# A nanobody against the helical surface of ZapA

The nanobody in this run covered a helical stretch near the C-terminus of the cell division protein ZapA, from an unclassified Candidatus Dependentiae bacterium. Along this surface, hydrophobic and aromatic side chains lie among charged ones.

Target sequence: MKQEVEHYSVTICGEVYSLISDEGSGTVGELASHVDSLMKQVSNRMKSPDQKKAAVMVALMLAREVRLLEKTVLQNYQKSEYLIDLIDREISAL

Starting nanobody: QVQLVESGGGLVQAGGSLRLSCAASGSTSGIIMMGWYRQAPGKQRELVAAIMRLGYIEYADSVKGRFTLSRDNAKNTVYLQMNSLKPEDTAVYYCNVHSSGQYWGQGTQVTVSS

The predicted pose of the binder on its target:
């Protein structure tokens, strides 16, 4: 079912942010909690806490995870095409 | 629905260059992958090059260093620059796009003569 675009408020590291999403409150809350957790992990390793630098570091961590997922997805696309092509060639041989 | 327009194929001598393009139109906001496959007669269709939404690019080992994939996001277009072409690069090249579904171009013939 499609979700309507709604307004949400989330708290990350004690700060409130307003955002718009069509993903529903459960998903928005899970995303905010995940980002909050990453922010705390990065901040705990900093000698001088800096939310801006911590946020940039979290963004880099997430970008790295997305890059790895993109590689995996592309590998899966290639496996699927290999199998489809193999099946098509077997049908043509009949 | 995504529509694909391919161009740039043809006949070229070994060592030459060609540039393929594939422009996507229609419902393009959901595109997560654009790229090229190729298939020579009697051979398995193989990935040549692909770019993912956030920038991961993969090339087939056989084309690394000779082919360059680039993307113009404003035009939803990918380009495959093919340099140092060899007779074994002869194939039908197909634009391939993944979004909510999978889409293929009609194919363009690339023929490399020795």
């Amino acid at each position: 079912m499609k979700q309507e675009v709604e307004h949400y408020s989330v708290t990350i590291c004690g700060e409130v942010y307003s955002l718009i999403s069509d993903e529903g409150s459960g998903t928005v809350g899970e995303l905010a909690s995940h980002v909050d957790s990453l922010m705390k992990q990065v901040s705990n390793r900093m000698k001088s806490p800096d939310q801006k630098k911590a946020a940039v570091m979290v963004a880099l961590m997430l970008a790295r995870e997305v890059r790895l997922l993109e590689k995996t997805v592309l590998q899966n696309y290639q496996k699927s095409e290999y199998l489809i092509d193999l099946i098509d060639r077997e049908i043509s041989a009949l | 629905q995504v529509q694909l327009v391919e161009s740039g194929g043809g006949l070229v001598q070994a060592g030459g260059s060609l540039r393929l393009s594939c422009a996507a139109s229609g419902s393009t906001s959901g595109i997560i992958m654009m790229g090229w496959y190729r298939q020579a007669p009697g051979k398995q269709r193989e990935l040549v090059a692909a770019i993912m939404r956030l920038g991961y690019i993969e090339y087939a080992d056989s084309v690394k260093g000779r082919f360059t994939l680039s993307r113009d996001n404003a035009k939803n277009t990918v380009y495959l620059q093919m340099n140092s072409l060899k007779p074994e690069d002869t194939a039908v090249y197909y634009c391939n796009v993944h979004s909510s579904g999978q889409y293929w171009g009609q194919g363009t013939q690339v023929t490399v003569s020795s």

Residues are numbered sequentially along each chain, not by an antibody scheme. Initially, the binder's CDR2 lay against target residues V66 to L74, CDR1 reached L74 and Y77, CDR3 sat near Y77 and E81, and the framework extended as far as R89. All structures and binding outcomes here were computed, and none was measured. Each trial put one mutation into the reference, meaning the best design so far.

## CDR2 and the surface around E70

Trial 1 made E58Q, removing the charge from a binder residue that rested on the target's L74. Predicted binding was essentially unchanged, so the starting design remained the reference. The glutamine kept the L74 contact and added a hydrogen bond to the target's Q78, which may have been worth little where water could satisfy the same groups.

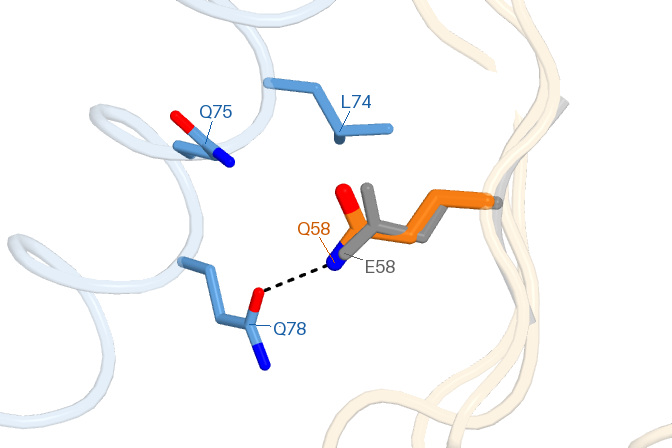
E58Q beside target L74, Q75 and Q78, with the old side chain in gray, the new one in orange and target residues in blue. Dashes in these pictures mark polar contacts in a single prediction; the discussion ignores those that don't recur across predictions.

In trial 2, L54W replaced a leucine that lay against the target's V66 and E70 and made a backbone hydrogen bond to E70. This design was predicted to bind more tightly and became the reference. Tryptophan kept the same partners, while the binder's Y56 lost touch with target R67. The broad indole ring probably covered the same patch more fully.

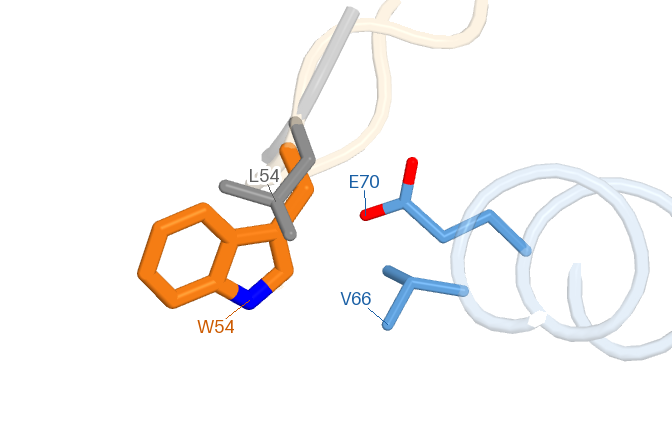
L54W with target V66 and E70.

Trial 3 exchanged that tryptophan, on V66 and E70, for isoleucine (W54I). The variant was predicted to bind far more weakly and was discarded. It yielded no reliable pose from which to read contacts. Since leucine had worked here, size alone was an unlikely cause, and isoleucine's branching next to the backbone may have disturbed the loop.

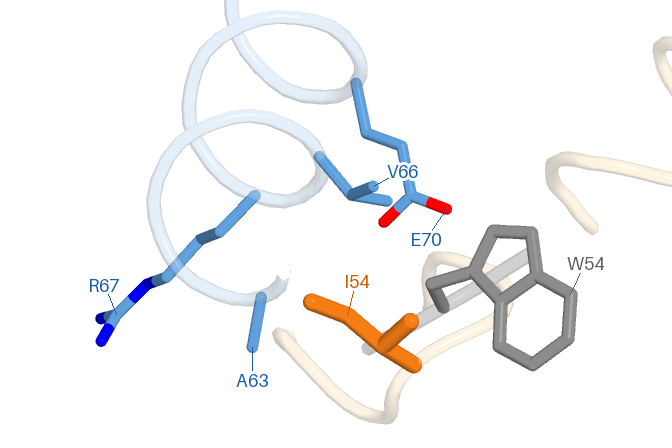
W54I with target A63, V66, R67 and E70.

Trial 4 tested R53K, at a binder residue that met the target through a backbone hydrogen bond to E70. The prediction hardly moved, and arginine stayed. Lysine preserved the bond, and the binder's Y56 regained R67. Either long, positive side chain seemed acceptable.

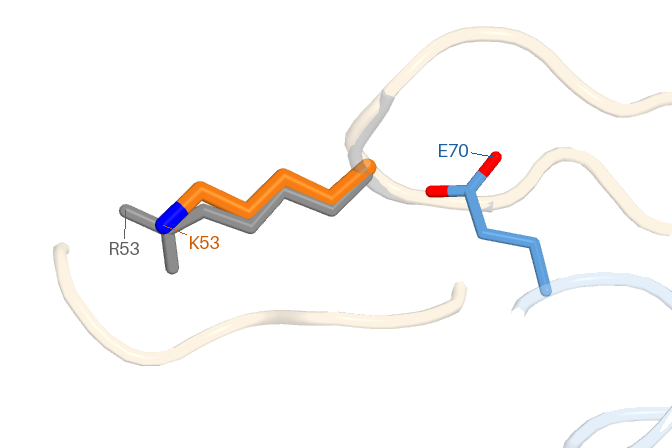
R53K with target E70.

G55I, in trial 5, added a side chain where the binder's glycine had only grazed E70. Tighter binding was predicted, and the mutation joined W54 in the reference. Isoleucine nestled against the target's A63, V66 and R67 and made a backbone hydrogen bond to E70. Elsewhere, the binder's L47 reached L74 and its Y56 again touched R67. The gain plausibly came from burying nonpolar surface that glycine had left open.

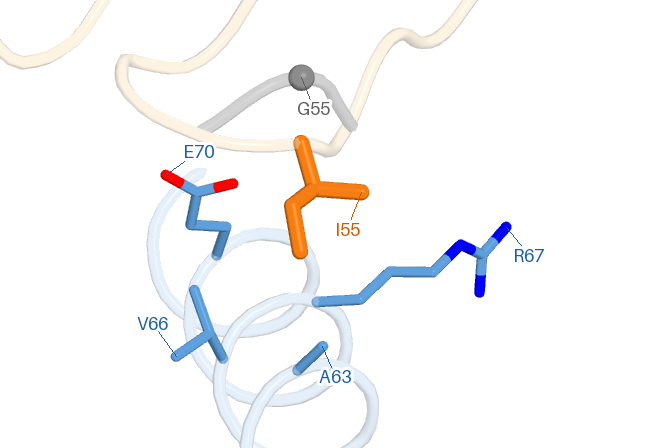
G55I with target A63, V66, R67 and E70.

Trial 6 returned to the arginine whose backbone bonded to E70, this time with R53N. The design was predicted to bind much more weakly, could not be placed with confidence, and was dropped. A backbone contact does not explain such sensitivity. Because lysine had been tolerated, length or positive charge near the acidic E70 may have mattered, or asparagine may have favored another loop shape.

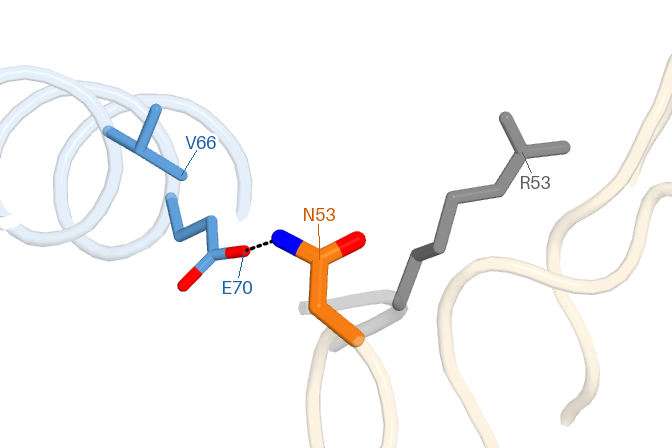
R53N with target V66 and E70.

## CDR3 at E81

In trial 7, Q102R changed a binder glutamine that was hydrogen-bonded to the target's E81. The resulting design was predicted to bind more tightly and took over as the reference. Arginine formed a salt bridge with E81 and leaned on I84, while the binder's H98 gained packing and a hydrogen bond with E81. In the framework, Q44 lost its contact with target Y82 and its hydrogen bond to D85, and L47 left L74. Pairing opposite charges at E81 apparently outweighed those losses.

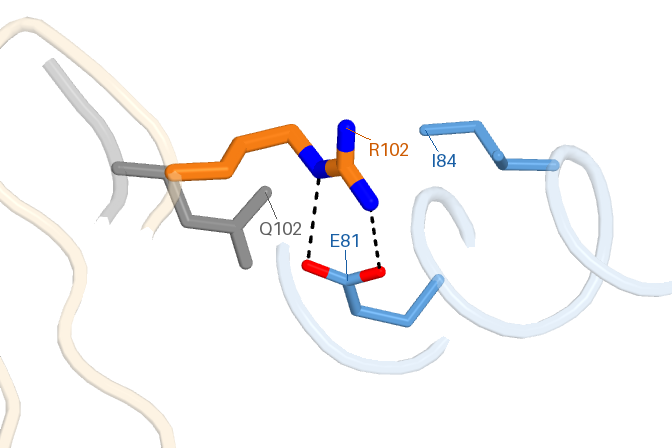
Q102R with target E81 and I84.

## CDR2 and CDR1, from A63 to Y77

Trial 8 introduced I55W, enlarging the binder residue that sat on A63, V66 and R67. Predicted binding was weaker, so isoleucine was retained. Tryptophan held on to A63, R67 and the backbone bond to E70 but lost V66. The site seemed to suit a compact hydrophobic group better than a wide, flat ring.

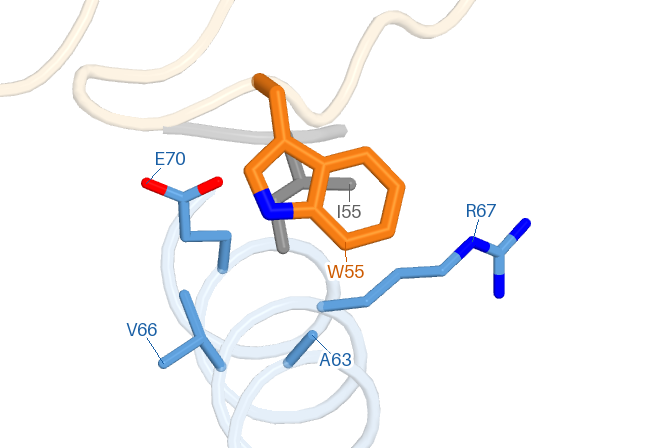
I55W with target A63, V66, R67 and E70.

Trial 9 made M52L, where the binder's methionine lay across E70, V73 and L74. It was predicted to bind about as well as the reference and was not adopted. Leucine kept E70 and L74 but missed V73, and the binder's L47 recovered L74. A shorter hydrophobic side chain appeared sufficient.

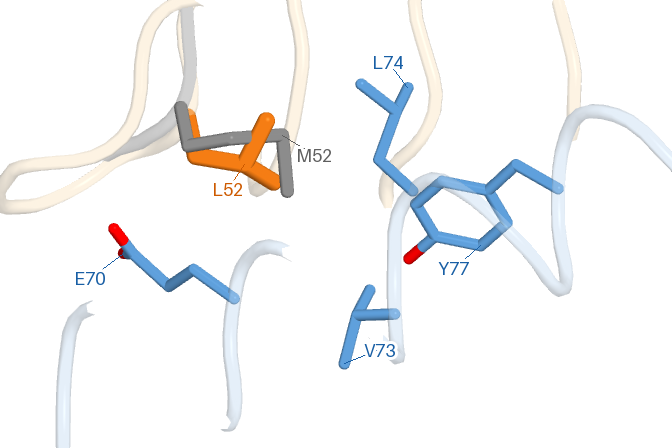
M52L with target E70, V73, L74 and Y77.

In trial 10, I32F replaced a CDR1 isoleucine that rested against the target's Y77. No appreciable change in binding was predicted, and the reference stood. Phenylalanine only brushed Y77, suggesting that close packing at this position contributed little.

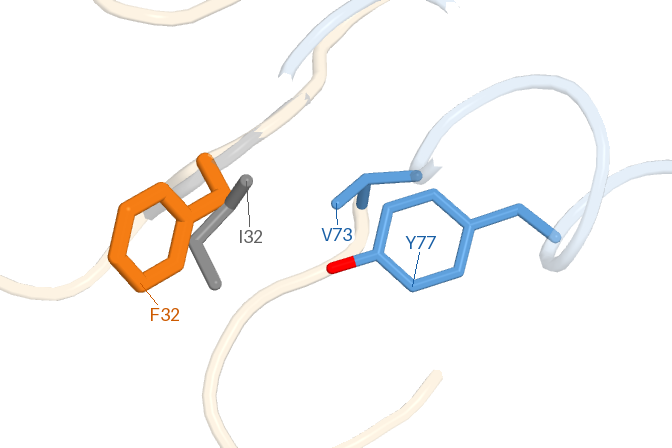
I32F with target V73 and Y77.

Y56V, in trial 11, shortened a CDR2 tyrosine that spanned R67, E70, K71 and L74 and made a backbone hydrogen bond to E70. Far weaker binding was predicted, and the mutation was rejected. No dependable complex emerged. Valine, though hydrophobic, was probably too small to replace a ring lying across successive turns of the helix.

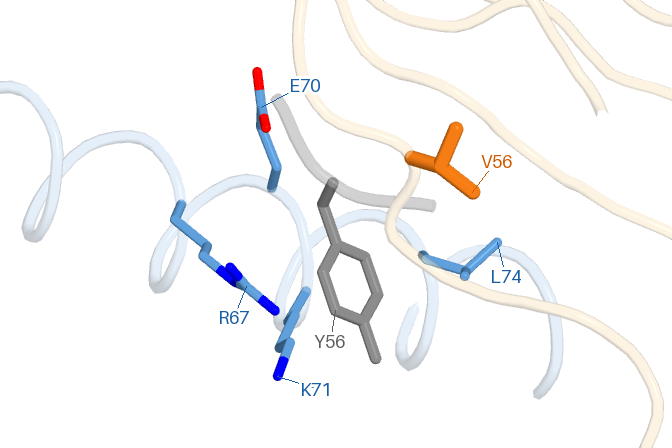
Y56V with target R67, E70, K71 and L74.

Trial 12 placed a charge at the methionine covering E70, V73 and L74, with M52K. This variant was predicted to bind far more weakly, and methionine stayed. The model found no convincing arrangement of the chains. Given that leucine had been acceptable, the likely cost was burying a charge against V73 and L74, even with E70 nearby.

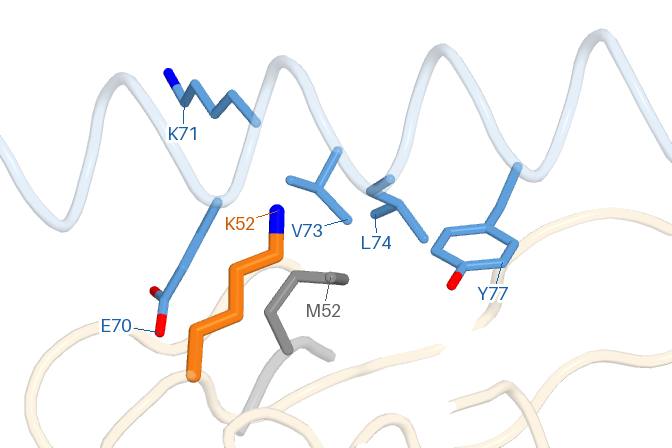
M52K with target E70, K71, V73, L74 and Y77.

Trial 13 revisited the binder's glutamate on L74 with E58F. The design was predicted to bind more weakly and was set aside. Phenylalanine still touched L74, as now did the binder's L47, but farther along, H98 and W104 no longer packed against target E81 and R102 left I84. The ring may have shifted the whole nanobody in a way that glutamate and glutamine did not.

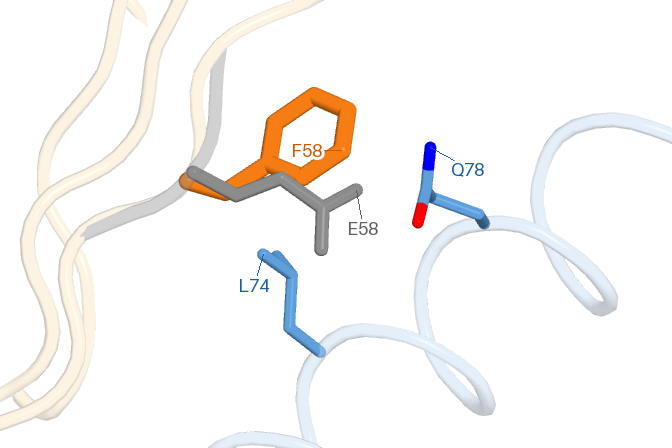
E58F with target L74 and Q78.

In trial 14, M33R altered the CDR1 methionine that contacted both L74 and Y77. Predicted binding was much weaker, leaving the reference as it was. No trustworthy pose was obtained. Arginine presumably brought a bulky, charged group into a snug hydrophobic contact.

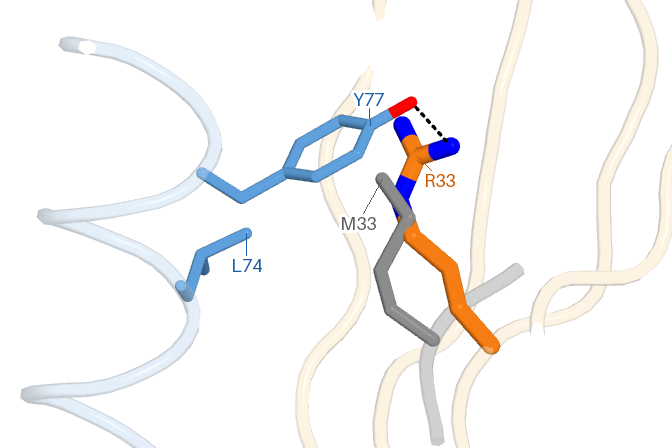
M33R with target L74 and Y77.

Trial 15 made Y56D, again replacing the tyrosine across R67, E70, K71 and L74. It was predicted to bind far more weakly and was not kept. The binder's placement became uncertain. Aspartate might have paired with R67 or K71, but it also brought negative charge near E70. The similar result with valine pointed to loss of the large ring as the shared cause.

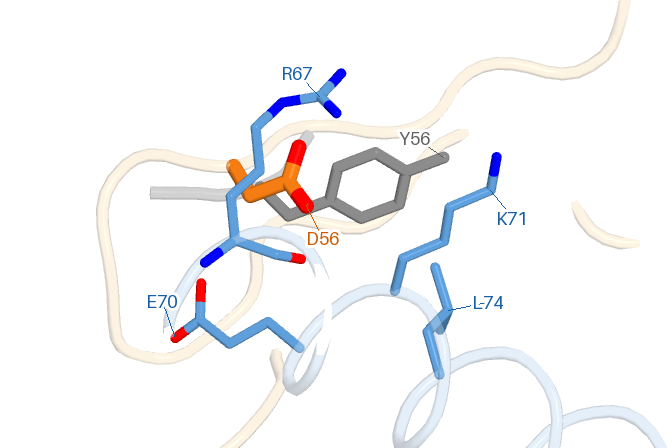
Y56D laid onto the earlier design's pose, with target R67, E70, K71 and L74.

## CDR3 between Y77 and I84

Trial 16 tested H98R, at a binder histidine that touched Y77 and E81 and hydrogen-bonded to E81. Predicted binding was about the same, so histidine remained. Arginine kept Y77, hydrogen-bonded to the target's S80 and formed a salt bridge with E81, while the binder's Q44 regained Y82. With R102 already paired to E81, another positive charge may have had little to add.

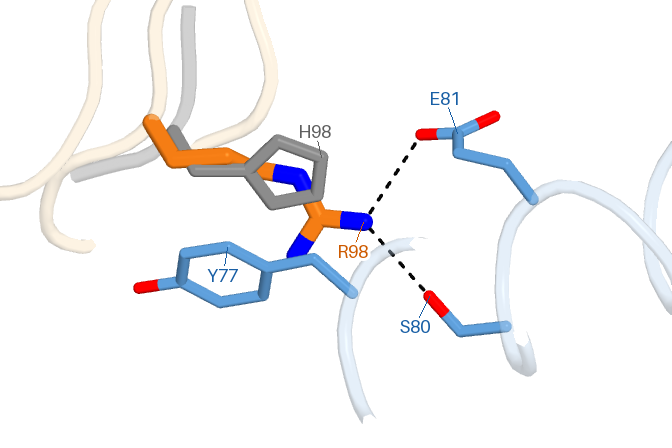
H98R with target Y77, S80 and E81.

In trial 17, R102I replaced the arginine that paired with E81 and leaned on I84. The variant was predicted to bind far more weakly, and arginine was kept. Isoleucine made no lasting contact with the target, and the binder's H98 lost both its packing and its hydrogen bond with E81. Unlike glutamine or arginine, it offered E81 no polar partner, which probably loosened this end of the interface.

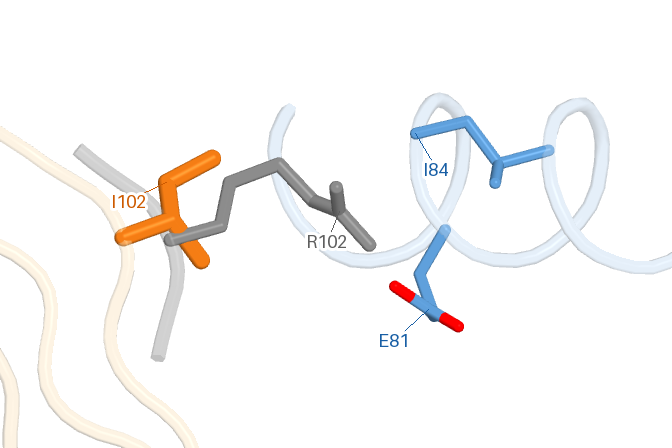
R102I with target E81 and I84.

## The whole interface

The best design was the reference established in trial 7, carrying L54W/G55I/Q102R. It was predicted to bind far more tightly than the starting nanobody, with a confidently modelled interface.

Final nanobody: QVQLVESGGGLVQAGGSLRLSCAASGSTSGIIMMGWYRQAPGKQRELVAAIMRWIYIEYADSVKGRFTLSRDNAKNTVYLQMNSLKPEDTAVYYCNVHSSGRYWGQGTQVTVSS

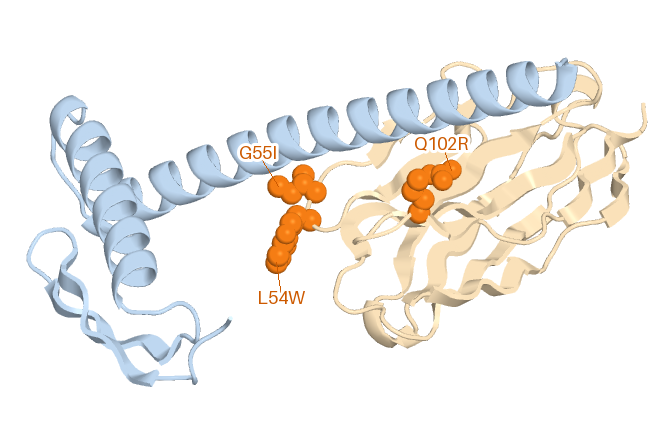
The final complex, with the target in pale blue, the binder in pale orange and the side chains that differ from the start as orange spheres.

Against this target, the predictions favor close hydrophobic coverage from A63 to Y77, backbone hydrogen bonds from CDR2 to E70, and a positive partner for E81. On the binder, that means tryptophan at 54 over V66 and E70, a compact isoleucine at 55, the large tyrosine ring at 56, and arginine at 102. Around the target's L74, they favor methionine at binder position 33 and methionine or leucine at 52. Position 53 accepts arginine or lysine.

There was some latitude at the binder's 32, 58 and 98, where phenylalanine, glutamine and arginine, respectively, left predicted binding level. The predictions argue against positive charge at 33 or 52, small side chains at 56, asparagine at 53, isoleucine at 54 or 102, and bulky aromatic rings at 55 or 58.